# Antibody mutations at a helical face of ComFB

The binder covered a mostly helical face of competence protein ComFB from Tissierellia, where nonpolar side chains lay among acidic and basic ones. It was an antibody Fv that began by leaning on its three heavy-chain CDR loops. None of these antibodies was made or assayed, and every structure and binding outcome is a prediction.

Target sequence: MKLHNLIEDEVFNAIDSIKNEVQVKCLCEKCKLDIAAIALNNLSPKYIVTEEGYVYAKANSMNYQFNTDVIAAVTEAMKIVGKNPKHD

Starting Fv: VH: QVQLQQPGAELVKPGASVKMSCKASGYNFLLGDITWVKQRPGQGLEWIGDIQTYRGAINYNEKFKSKATLTVDTSSSTAYMQLRSLTSEDSAVYYCARYPINIPGANPGNRYWGQGTSVTVSS VL: DIVLTQSPVSLAVSLGQRATISCRASESLIEDDDNELYWYQQKPGQAPKLLIYRASNLKSGIPARFSGSGSRTDFTLTIHPVEADDVATYYCQQDKKTPLTFGGGTKLEIK

Here is the predicted structure of the unmutated complex.
């Protein structure tokens, strides 16, 4: 069993969704983590308990829609990181 | 494909209000801002304002701030503009347009327009 | 407010020739090293259609005979060779500063 912040999954899904929707070409792993850190620090956490190697249905949905708060936090984080990339 | 559906025409009386829709499809509604533009017959284009669909933040042209109200309903992927206290000066075609969210690296060329709503204010 | 002044107000060009449309801004349109100037084509009864974004970038699906140039305050839309389908009104638009503003338009005709 692991303690997991469900908002982390939503943030990473939002990063990938925004990248694909607006066709941002270069988003390295460091930039993704910087964006995720900024976004997560501006969001309320949602901790759940999961078994290692499994994700419970309440954590993911094939028809799941992004929360407006998550989209807002990630969008603002992308603006910050995009202006000052710390990327090799 | 990106589409913005607008009603074709509205006939309204002076002093009344009209609320027009802009129904979006073919993209994630939260990842595109809705912009509204006025064009009077035979004249140029005037920016009314835009609404960031993901947070509801609005930028109004000061000229239209007392005339127009912008809203969104994210559950139906629809943006609305209400015009109040209508006069003959409000007779125009009103376009909605989808602009991509403004982040570094985003392609600002992904702008798409509805076909416009023709508003006629007559007694 | 940023004023965009287009010239000429109208022009007539022979098929196959070059059309040149100017847009002058009342202040620099540079933001983050990009010129926030956009060119639209509008045919009667139709919505504006984006041709050029950020002064010189051709939107996907627009013919290569359309091109944009210029920087800061002086911008040009060039159509070469002009075809019959190009009969329309052309607008420049700035997206640097609210309120967003459009030029007065340039009507292109075939002579």
């Amino acid at each position: 069993m692991k303690l997991h912040n469900l908002i982390e999954d939503e943030v990473f899904n939002a990063i990938d969704s925004i990248k694909n929707e607006v066709q941002v070409k270069c988003l390295c792993e460091k930039c993704k983590l910087d964006i995720a850190a900024i976004a997560l620090n501006n969001l309320s956490p949602k901790y759940i308990v999961t078994e290692e190697g499994y994700v419970y249905a309440k954590a993911n949905s094939m028809n799941y829609q992004f929360n407006t708060d998550v989209i807002a936090a990630v969008t603002e984080a992308m603006k910050i990181v995009g202006k000052n990339p710390k990327h090799d | 494909q990106v589409q913005l559906q607008q009603p074709g025409a509205e006939l309204v009386k002076p002093g009344a209000s009209v609320k027009m829709s802009c129904k979006a499809s073919g993209y994630n509604f939260l990842l595109g801002d809705i912009t509204w533009v006025k064009q009077r017959p035979g004249q140029g284009l005037e920016w009314i304002g835009d609404i960031q669909t993901y947070r509801g933040a609005i930028n109004y042209n000061e000229k239209f701030k007392s005339k127009a109200t912008l809203t969104v309903d994210t559950s139906s992927s629809t943006a609305y503009m209400q015009l109040r206290s209508l006069t003959s000066e409000d007779s125009a075609v009103y376009y909605c347009a989808r602009y991509p969210i403004n982040i570094p690296g985003a392609n600002p060329g992904n702008r798409y327009w509805g076909q416009g709503t023709s508003v006629t204010v007559s007694s | 407010d940023i004023v965009l002044t287009q010239s000429p107000v109208s022009l007539a060009v022979s098929l196959g020739q070059r059309a040149t449309i100017s847009c002058r801004a009342s202040e620099s349109l540079i933001e983050d090293d990009d010129n926030e100037l956009y060119w639209y084509q509008q045919k009667p009864g139709q919505a504006p259609k984006l041709l050029i974004y950020r002064a010189s970038n051709l939107k996907s699906g627009i013919p290569a005979r359309f091109s944009g140039s210029g920087s800061r305050t002086d911008f040009t839309l060039t159509i070469h060779p002009v075809e019959a389908d190009d009969v329309a009104t052309y607008y420049c638009q700035q997206d640097k500063k609210t309120p967003l503003t459009f030029g007065g338009g340039t009507k292109l005709e075939i002579k």

Heavy- and light-chain residues carry the prefixes H: and L:, target residues carry none, and numbering is sequential along each chain. Each step was built on and compared with the reference, the best design up to that point.

## Step 1: H:Tyr27Phe and H:Leu30Ile

Honestly, the H:Tyr27Phe, H:Leu30Ile mutant looked like a step backward in predicted binding. In CDR-H1, H:Tyr27 had only grazed Glu21, while H:Leu30 packed against Thr68 and Ile71. The mutant could not be placed reliably on the target, so its contacts offered no explanation. The starting design remained the reference.

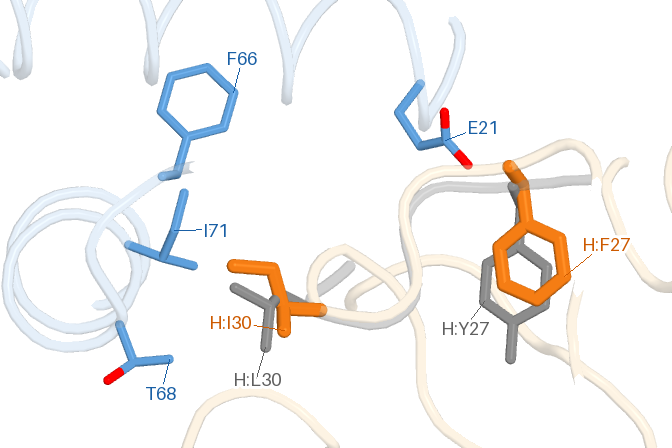
H:Leu30Ile and H:Tyr27Phe near Glu21, Phe66, Thr68 and Ile71, with old side chains gray, new ones orange and target residues blue. In every panel, a dashed line is a polar contact in that particular model; the text goes by what most predictions agree on, which may be fewer bonds.

## Step 2: H:Leu30Phe and H:Asn102Lys

The H:Leu30Phe, H:Asn102Lys variant probably bound about as strongly as the reference, by prediction. Phenylalanine covered Thr68 and Ile71 as leucine had, suggesting room for a larger hydrophobic group. In CDR-H3, lysine skimmed Lys79 just as asparagine had. New contacts, H:Ala106 with Val24 and L:Asp32 with Lys83, brought no net gain, and neither mutation was kept.

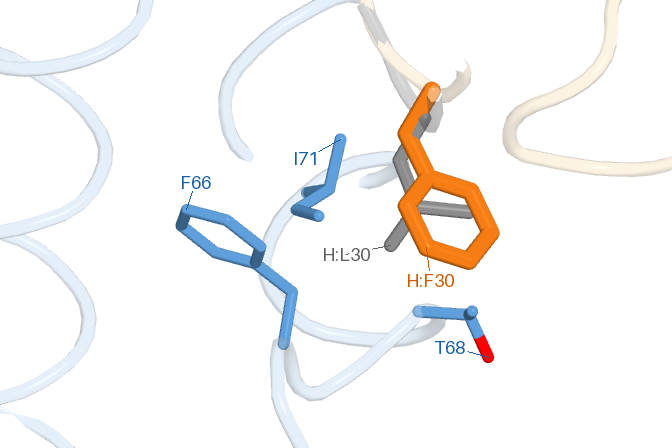
H:Leu30Phe beside Phe66, Thr68 and Ile71.

## Step 3: H:Leu30Thr and H:Asn102Pro

The predicted effect of H:Leu30Thr with H:Asn102Pro on binding was detrimental. No trustworthy pose emerged. Threonine would offer Thr68 and Ile71 less nonpolar surface, and proline could constrain CDR-H3 near Lys79, so either might have been responsible. Both were dropped.

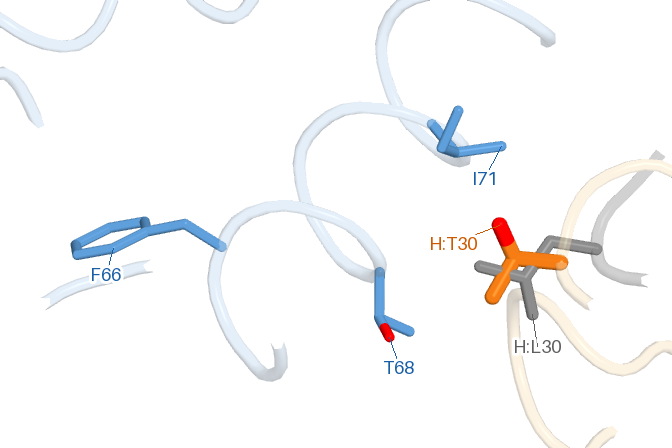
H:Leu30Thr with Phe66, Thr68 and Ile71.

## Step 4: H:Leu31Ile and H:Tyr54Asn

Predicted binding verdict for H:Leu31Ile with H:Tyr54Asn: improved. H:Ile31 held on to Ile18 and Glu21 but let go of Ile71. In CDR-H2, H:Tyr54 had lain against Ala72 and Thr75 and hydrogen-bonded to Glu76; asparagine instead packed against Ile71 and Ala72 and bonded to Thr75.

H:Gln52 gained hydrogen bonds to Glu76 and Lys79, and H:Arg55 settled against Glu76. Removing the ring may have let these neighbors approach, although neither mutation was tried alone. The pair became the reference.

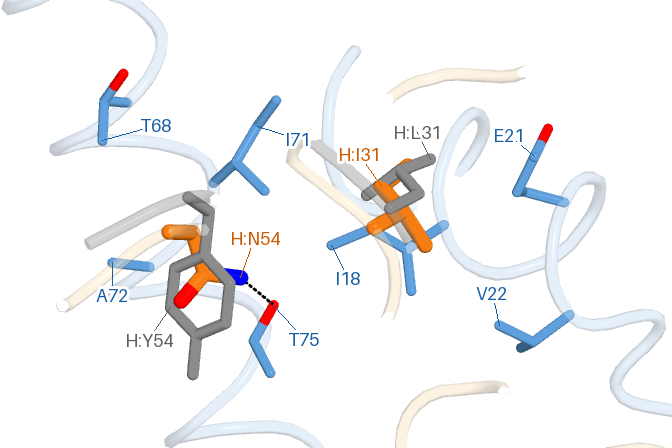
H:Tyr54Asn and H:Leu31Ile among Ile18, Glu21, Val22, Thr68, Ile71, Ala72 and Thr75.

## Step 5: H:Ile101Leu and L:Asp32Tyr

The binder bearing H:Ile101Leu and L:Asp32Tyr outperformed the reference in predicted binding. In CDR-H3, leucine preserved isoleucine's packing on Thr75. In CDR-L1, aspartate had made no lasting contact, whereas tyrosine rested against Lys83. An aromatic ring can cover the hydrocarbon stem of a lysine, a plausible though unisolated source of the gain. Both mutations were carried forward.

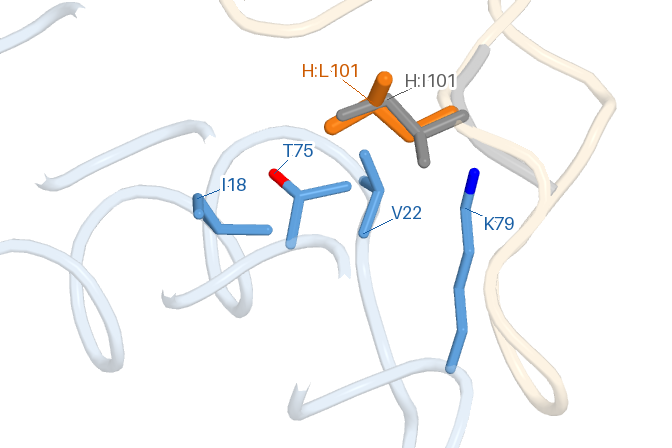
H:Ile101Leu with Ile18, Val22, Thr75 and Lys79.

## Step 6: H:Leu30Ile and H:Asn54Tyr

Honestly, the H:Leu30Ile, H:Asn54Tyr mutant looked like a large step backward in modelled binding. H:Ile30 still reached Thr68 and Ile71. The restored tyrosine packed against Ile71, Ala72 and Thr75 and moved its hydrogen bond from Thr75 to Glu76.

H:Gln52 lost both hydrogen bonds and H:Arg55 its packing on Glu76, while H:Asn110 gained a bond to Gln23. This reversal of step 4's network supported the idea that the ring crowded its neighbors, though H:Ile30 may have shared the blame. The reference stood.

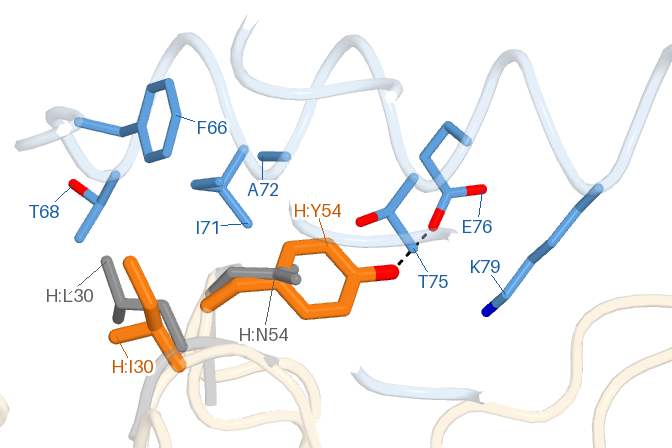
H:Asn54Tyr and H:Leu30Ile facing Phe66, Thr68, Ile71, Ala72, Thr75, Glu76 and Lys79.

## Step 7: H:Asn102Arg, H:Asn107Val and H:Pro108Ser

The H:Asn102Arg, H:Asn107Val, H:Pro108Ser variant probably bound more strongly, according to the prediction. Within CDR-H3, H:Val107 kept the main-chain hydrogen bond with Val22 and traded asparagine's bond to Gln23 for packing against both residues. H:Pro100 also met Val22.

H:Arg102 still only brushed Lys79, and position H:108 stayed clear of the target. Better nonpolar coverage of Val22 was a likely explanation, but a change in loop shape could also have helped. All three entered the reference.

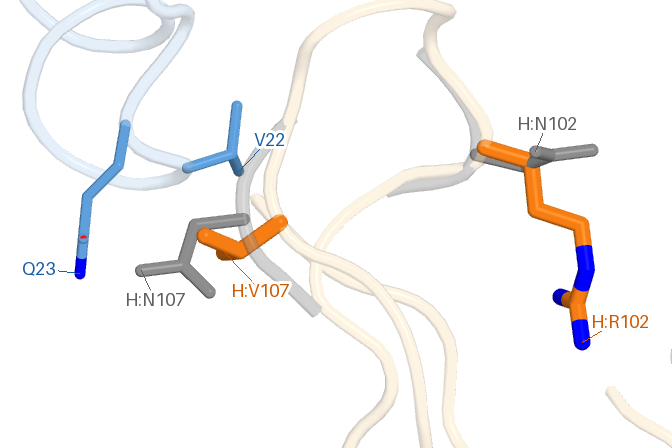
H:Asn107Val and H:Asn102Arg, shown with Val22 and Gln23.

## Step 8: H:Tyr27Val and H:Leu101Phe

The computed effect of H:Tyr27Val with H:Leu101Phe on binding was severely detrimental. Position H:27 remained marginal to Glu21. H:Leu101 had by then spanned Val22 and Thr75, but phenylalanine contacted Ile18 and Thr75. H:Pro100 lost Val22, and H:Gly105 lost a main-chain hydrogen bond with Lys25. The ring may have displaced CDR-H3, or losing H:Tyr27 may have unsettled CDR-H1. Neither mutation survived.

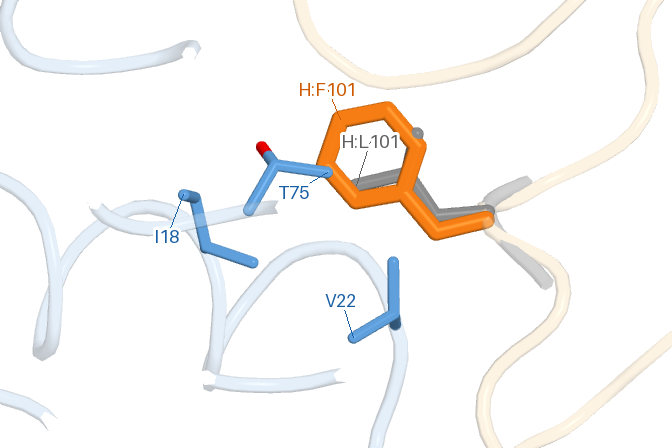
H:Leu101Phe near Ile18, Val22 and Thr75.

## Step 9: H:Leu30Ile, H:Ile103Lys and H:Ala106Gly

Predicted binding verdict for H:Leu30Ile, H:Ile103Lys and H:Ala106Gly: greatly worsened. The complex had no dependable pose. These positions had supplied nonpolar packing on Thr68 and Ile71, on Met78, and on Val22, respectively. Lysine would bring a charge to Met78, and glycine would remove a methyl group from beside Val22, but the costs could not be separated. The reference was unchanged.

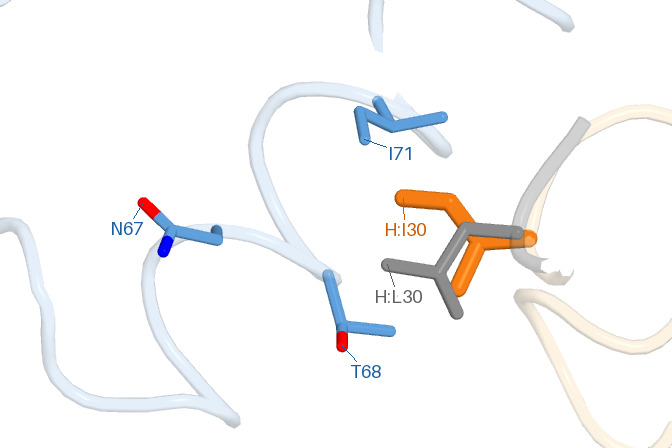
H:Leu30Ile overlaid on the earlier design's pose, with Asn67, Thr68 and Ile71.

## Step 10: H:Leu30Val and H:Asn54Lys

The binder bearing H:Leu30Val and H:Asn54Lys fell far short of the reference in predicted binding. Its placement was too uncertain to assign contacts. Valine might not reach Thr68 and Ile71 as leucine did, and a long, charged lysine might fit poorly where asparagine had nestled among Ile71, Ala72 and Thr75. Both were discarded.

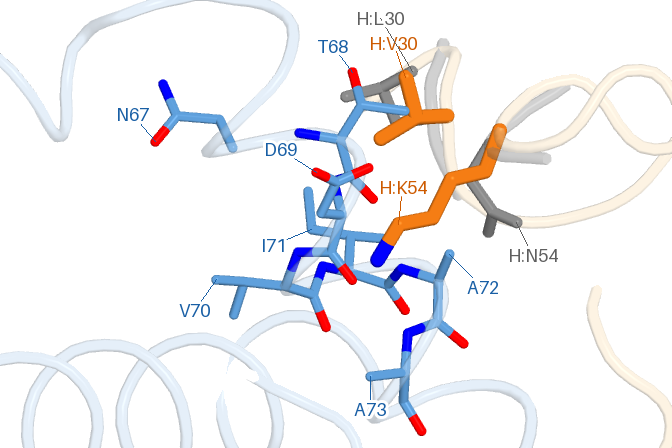
H:Asn54Lys and H:Leu30Val overlaid on the earlier design's pose, alongside target residues Asn67 through Ala73.

## Step 11: H:Asn28Asp, H:Arg55Asn and L:Asp34Leu

Honestly, the H:Asn28Asp, H:Arg55Asn, L:Asp34Leu mutant looked like a wash in predicted binding. In CDR-H2, H:Arg55's salt bridge and packing with Glu76 gave way to a hydrogen bond. H:Asp28 lost asparagine's faint contacts with Glu21 and Ile71, while H:Arg98 gained packing on Glu21. Position L:34 in CDR-L1 engaged nothing before or after. The reference stayed.

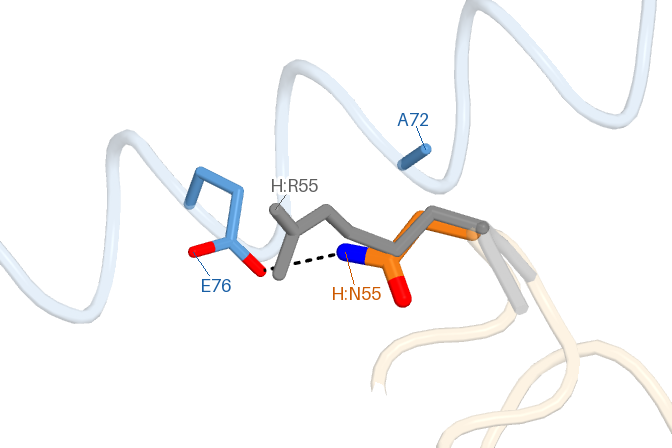
H:Arg55Asn beside Ala72 and Glu76.

## Step 12: H:Arg55Asn and L:Thr98Tyr

The H:Arg55Asn, L:Thr98Tyr variant probably bound as strongly as the reference in the prediction. Asparagine again replaced the Glu76 salt bridge with a hydrogen bond, and neither residue at L:98 in CDR-L3 held a target contact. Salt bridges can yield little once the cost of shedding water is paid, which might have applied here. Nothing was adopted.

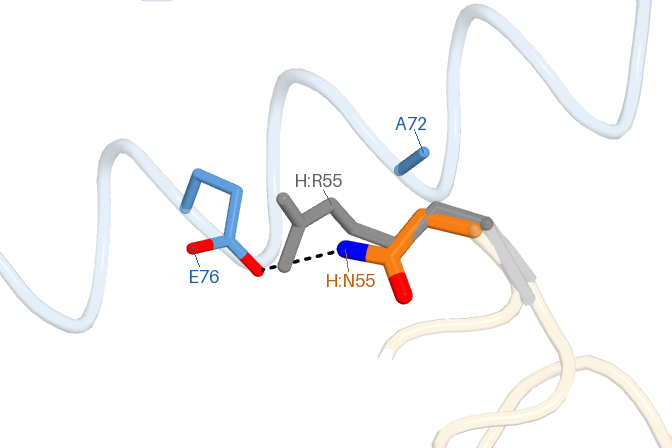
H:Arg55Asn with Ala72 and Glu76.

## Step 13: H:Leu30Ile and H:Pro100Ala

The predicted effect of H:Leu30Ile with H:Pro100Ala on binding was strongly detrimental. No credible pose was obtained. Alanine would loosen CDR-H3 where proline had packed against Val22, while isoleucine would reshape the contact with Thr68 and Ile71. Every variant containing H:Ile30 had now lost ground, always alongside other mutations. The pair was rejected.

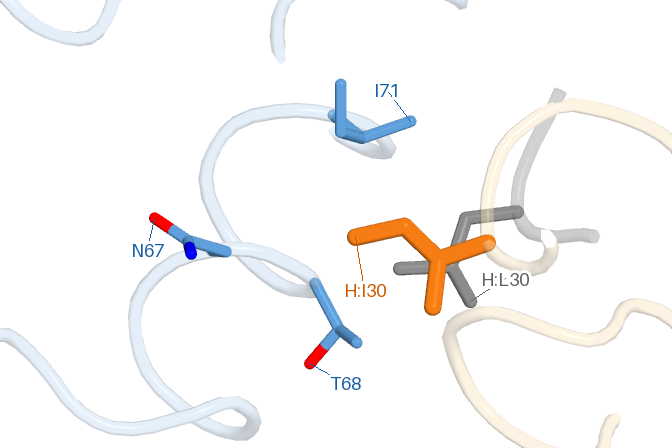
H:Leu30Ile near Asn67, Thr68 and Ile71.

## Step 14: H:Ile58Thr and L:Glu36Asp

Predicted binding verdict for H:Ile58Thr with L:Glu36Asp: steady. Neither the CDR-H2 position nor the CDR-L1 position made a persistent target contact before or after, which probably explained the indifference. The reference was retained.

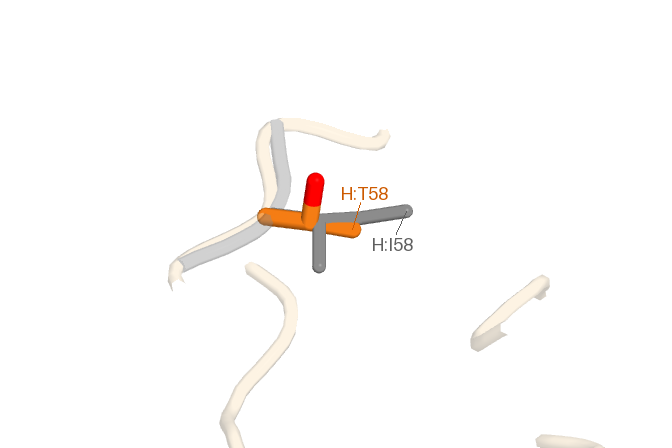
H:Ile58Thr, with no target residue close enough to draw.

## Step 15: H:Arg55Asn, L:Asp34Leu and L:Thr98Tyr

The binder bearing H:Arg55Asn, L:Asp34Leu and L:Thr98Tyr performed like the reference in predicted binding. This time H:Asn55 merely grazed Ala72 and Glu76, and H:Val107 lost its packing on Val22. Both light-chain positions remained unengaged. The tie suggested that neither lost interaction was essential, and the mutations were not kept.

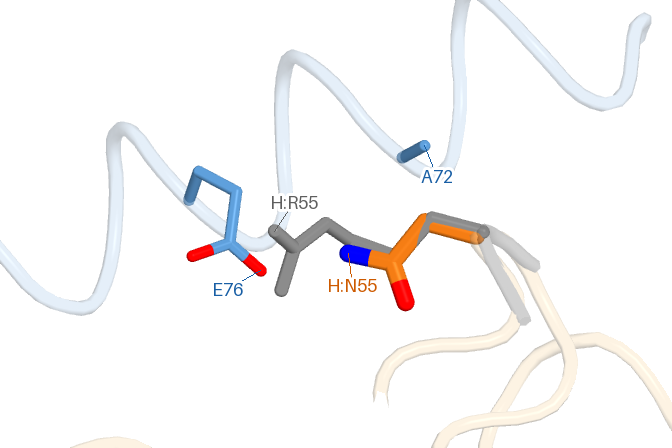
H:Arg55Asn facing Ala72 and Glu76.

## Step 16: H:Ile103Lys, H:Val107Ile and L:Tyr32Asp

Honestly, the H:Ile103Lys, H:Val107Ile, L:Tyr32Asp mutant looked like a major step backward in predicted binding. It had no reliable pose. The mutations put a charge where isoleucine had met Met78, enlarged the side chain at Val22 and Gln23, and removed the ring from Lys83. H:Lys103 had also accompanied step 9's large loss, making it a suspect without isolating it. None was retained.

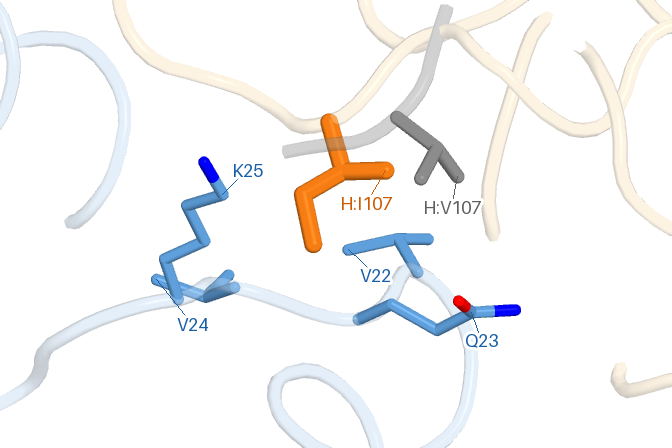
H:Val107Ile overlaid on the earlier design's pose, with Val22, Gln23, Val24 and Lys25.

## The resulting design and what the target favored

The step 7 design was the best overall, carrying H:Leu31Ile, H:Tyr54Asn, H:Ile101Leu, H:Asn102Arg, H:Asn107Val, H:Pro108Ser and L:Asp32Tyr. Its predicted binding was far better than the starting design's, with moderate confidence in the modelled interface.

Final Fv: VH: QVQLQQPGAELVKPGASVKMSCKASGYNFLIGDITWVKQRPGQGLEWIGDIQTNRGAINYNEKFKSKATLTVDTSSSTAYMQLRSLTSEDSAVYYCARYPLRIPGAVSGNRYWGQGTSVTVSS VL: DIVLTQSPVSLAVSLGQRATISCRASESLIEYDDNELYWYQQKPGQAPKLLIYRASNLKSGIPARFSGSGSRTDFTLTIHPVEADDVATYYCQQDKKTPLTFGGGTKLEIK

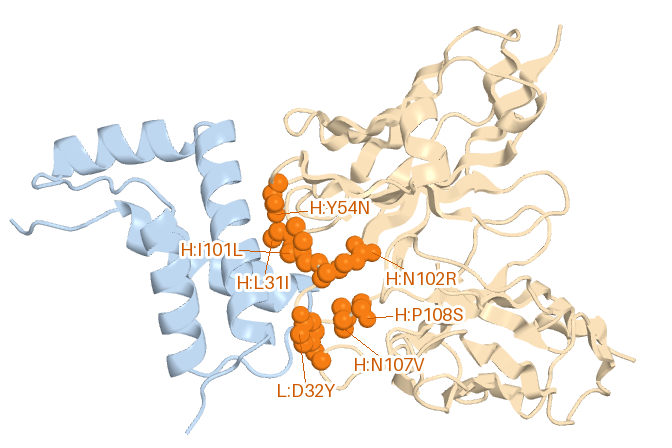
The whole final complex, with the target pale blue, the binder pale orange and side chains that differ from the start as orange spheres.

The predictions favored compact nonpolar side chains around Val22, supplied by H:Pro100, H:Leu101, H:Ala106 and H:Val107, with main-chain hydrogen bonds from H:Val107 to Val22 and H:Gly105 to Lys25. They also favored hydrophobic cover from H:Ile31 on Ile18, H:Ile103 on Met78 and leucine or phenylalanine at H:30 on Thr68 and Ile71, plus L:Tyr32 against Lys83.

On the polar side, the preferred arrangement had a small amide at H:54 bonding to Thr75 and H:Gln52 bridging Glu76 and Lys79. H:Arg98 paired with Glu21 but was never varied, while H:Arg55's salt bridge appeared dispensable.

Although no mutation was tried alone, the predictions argued for avoiding β-branched residues (Ile, Val, Thr) at H:30, tyrosine or lysine at H:54, phenylalanine at H:101 and lysine at H:103.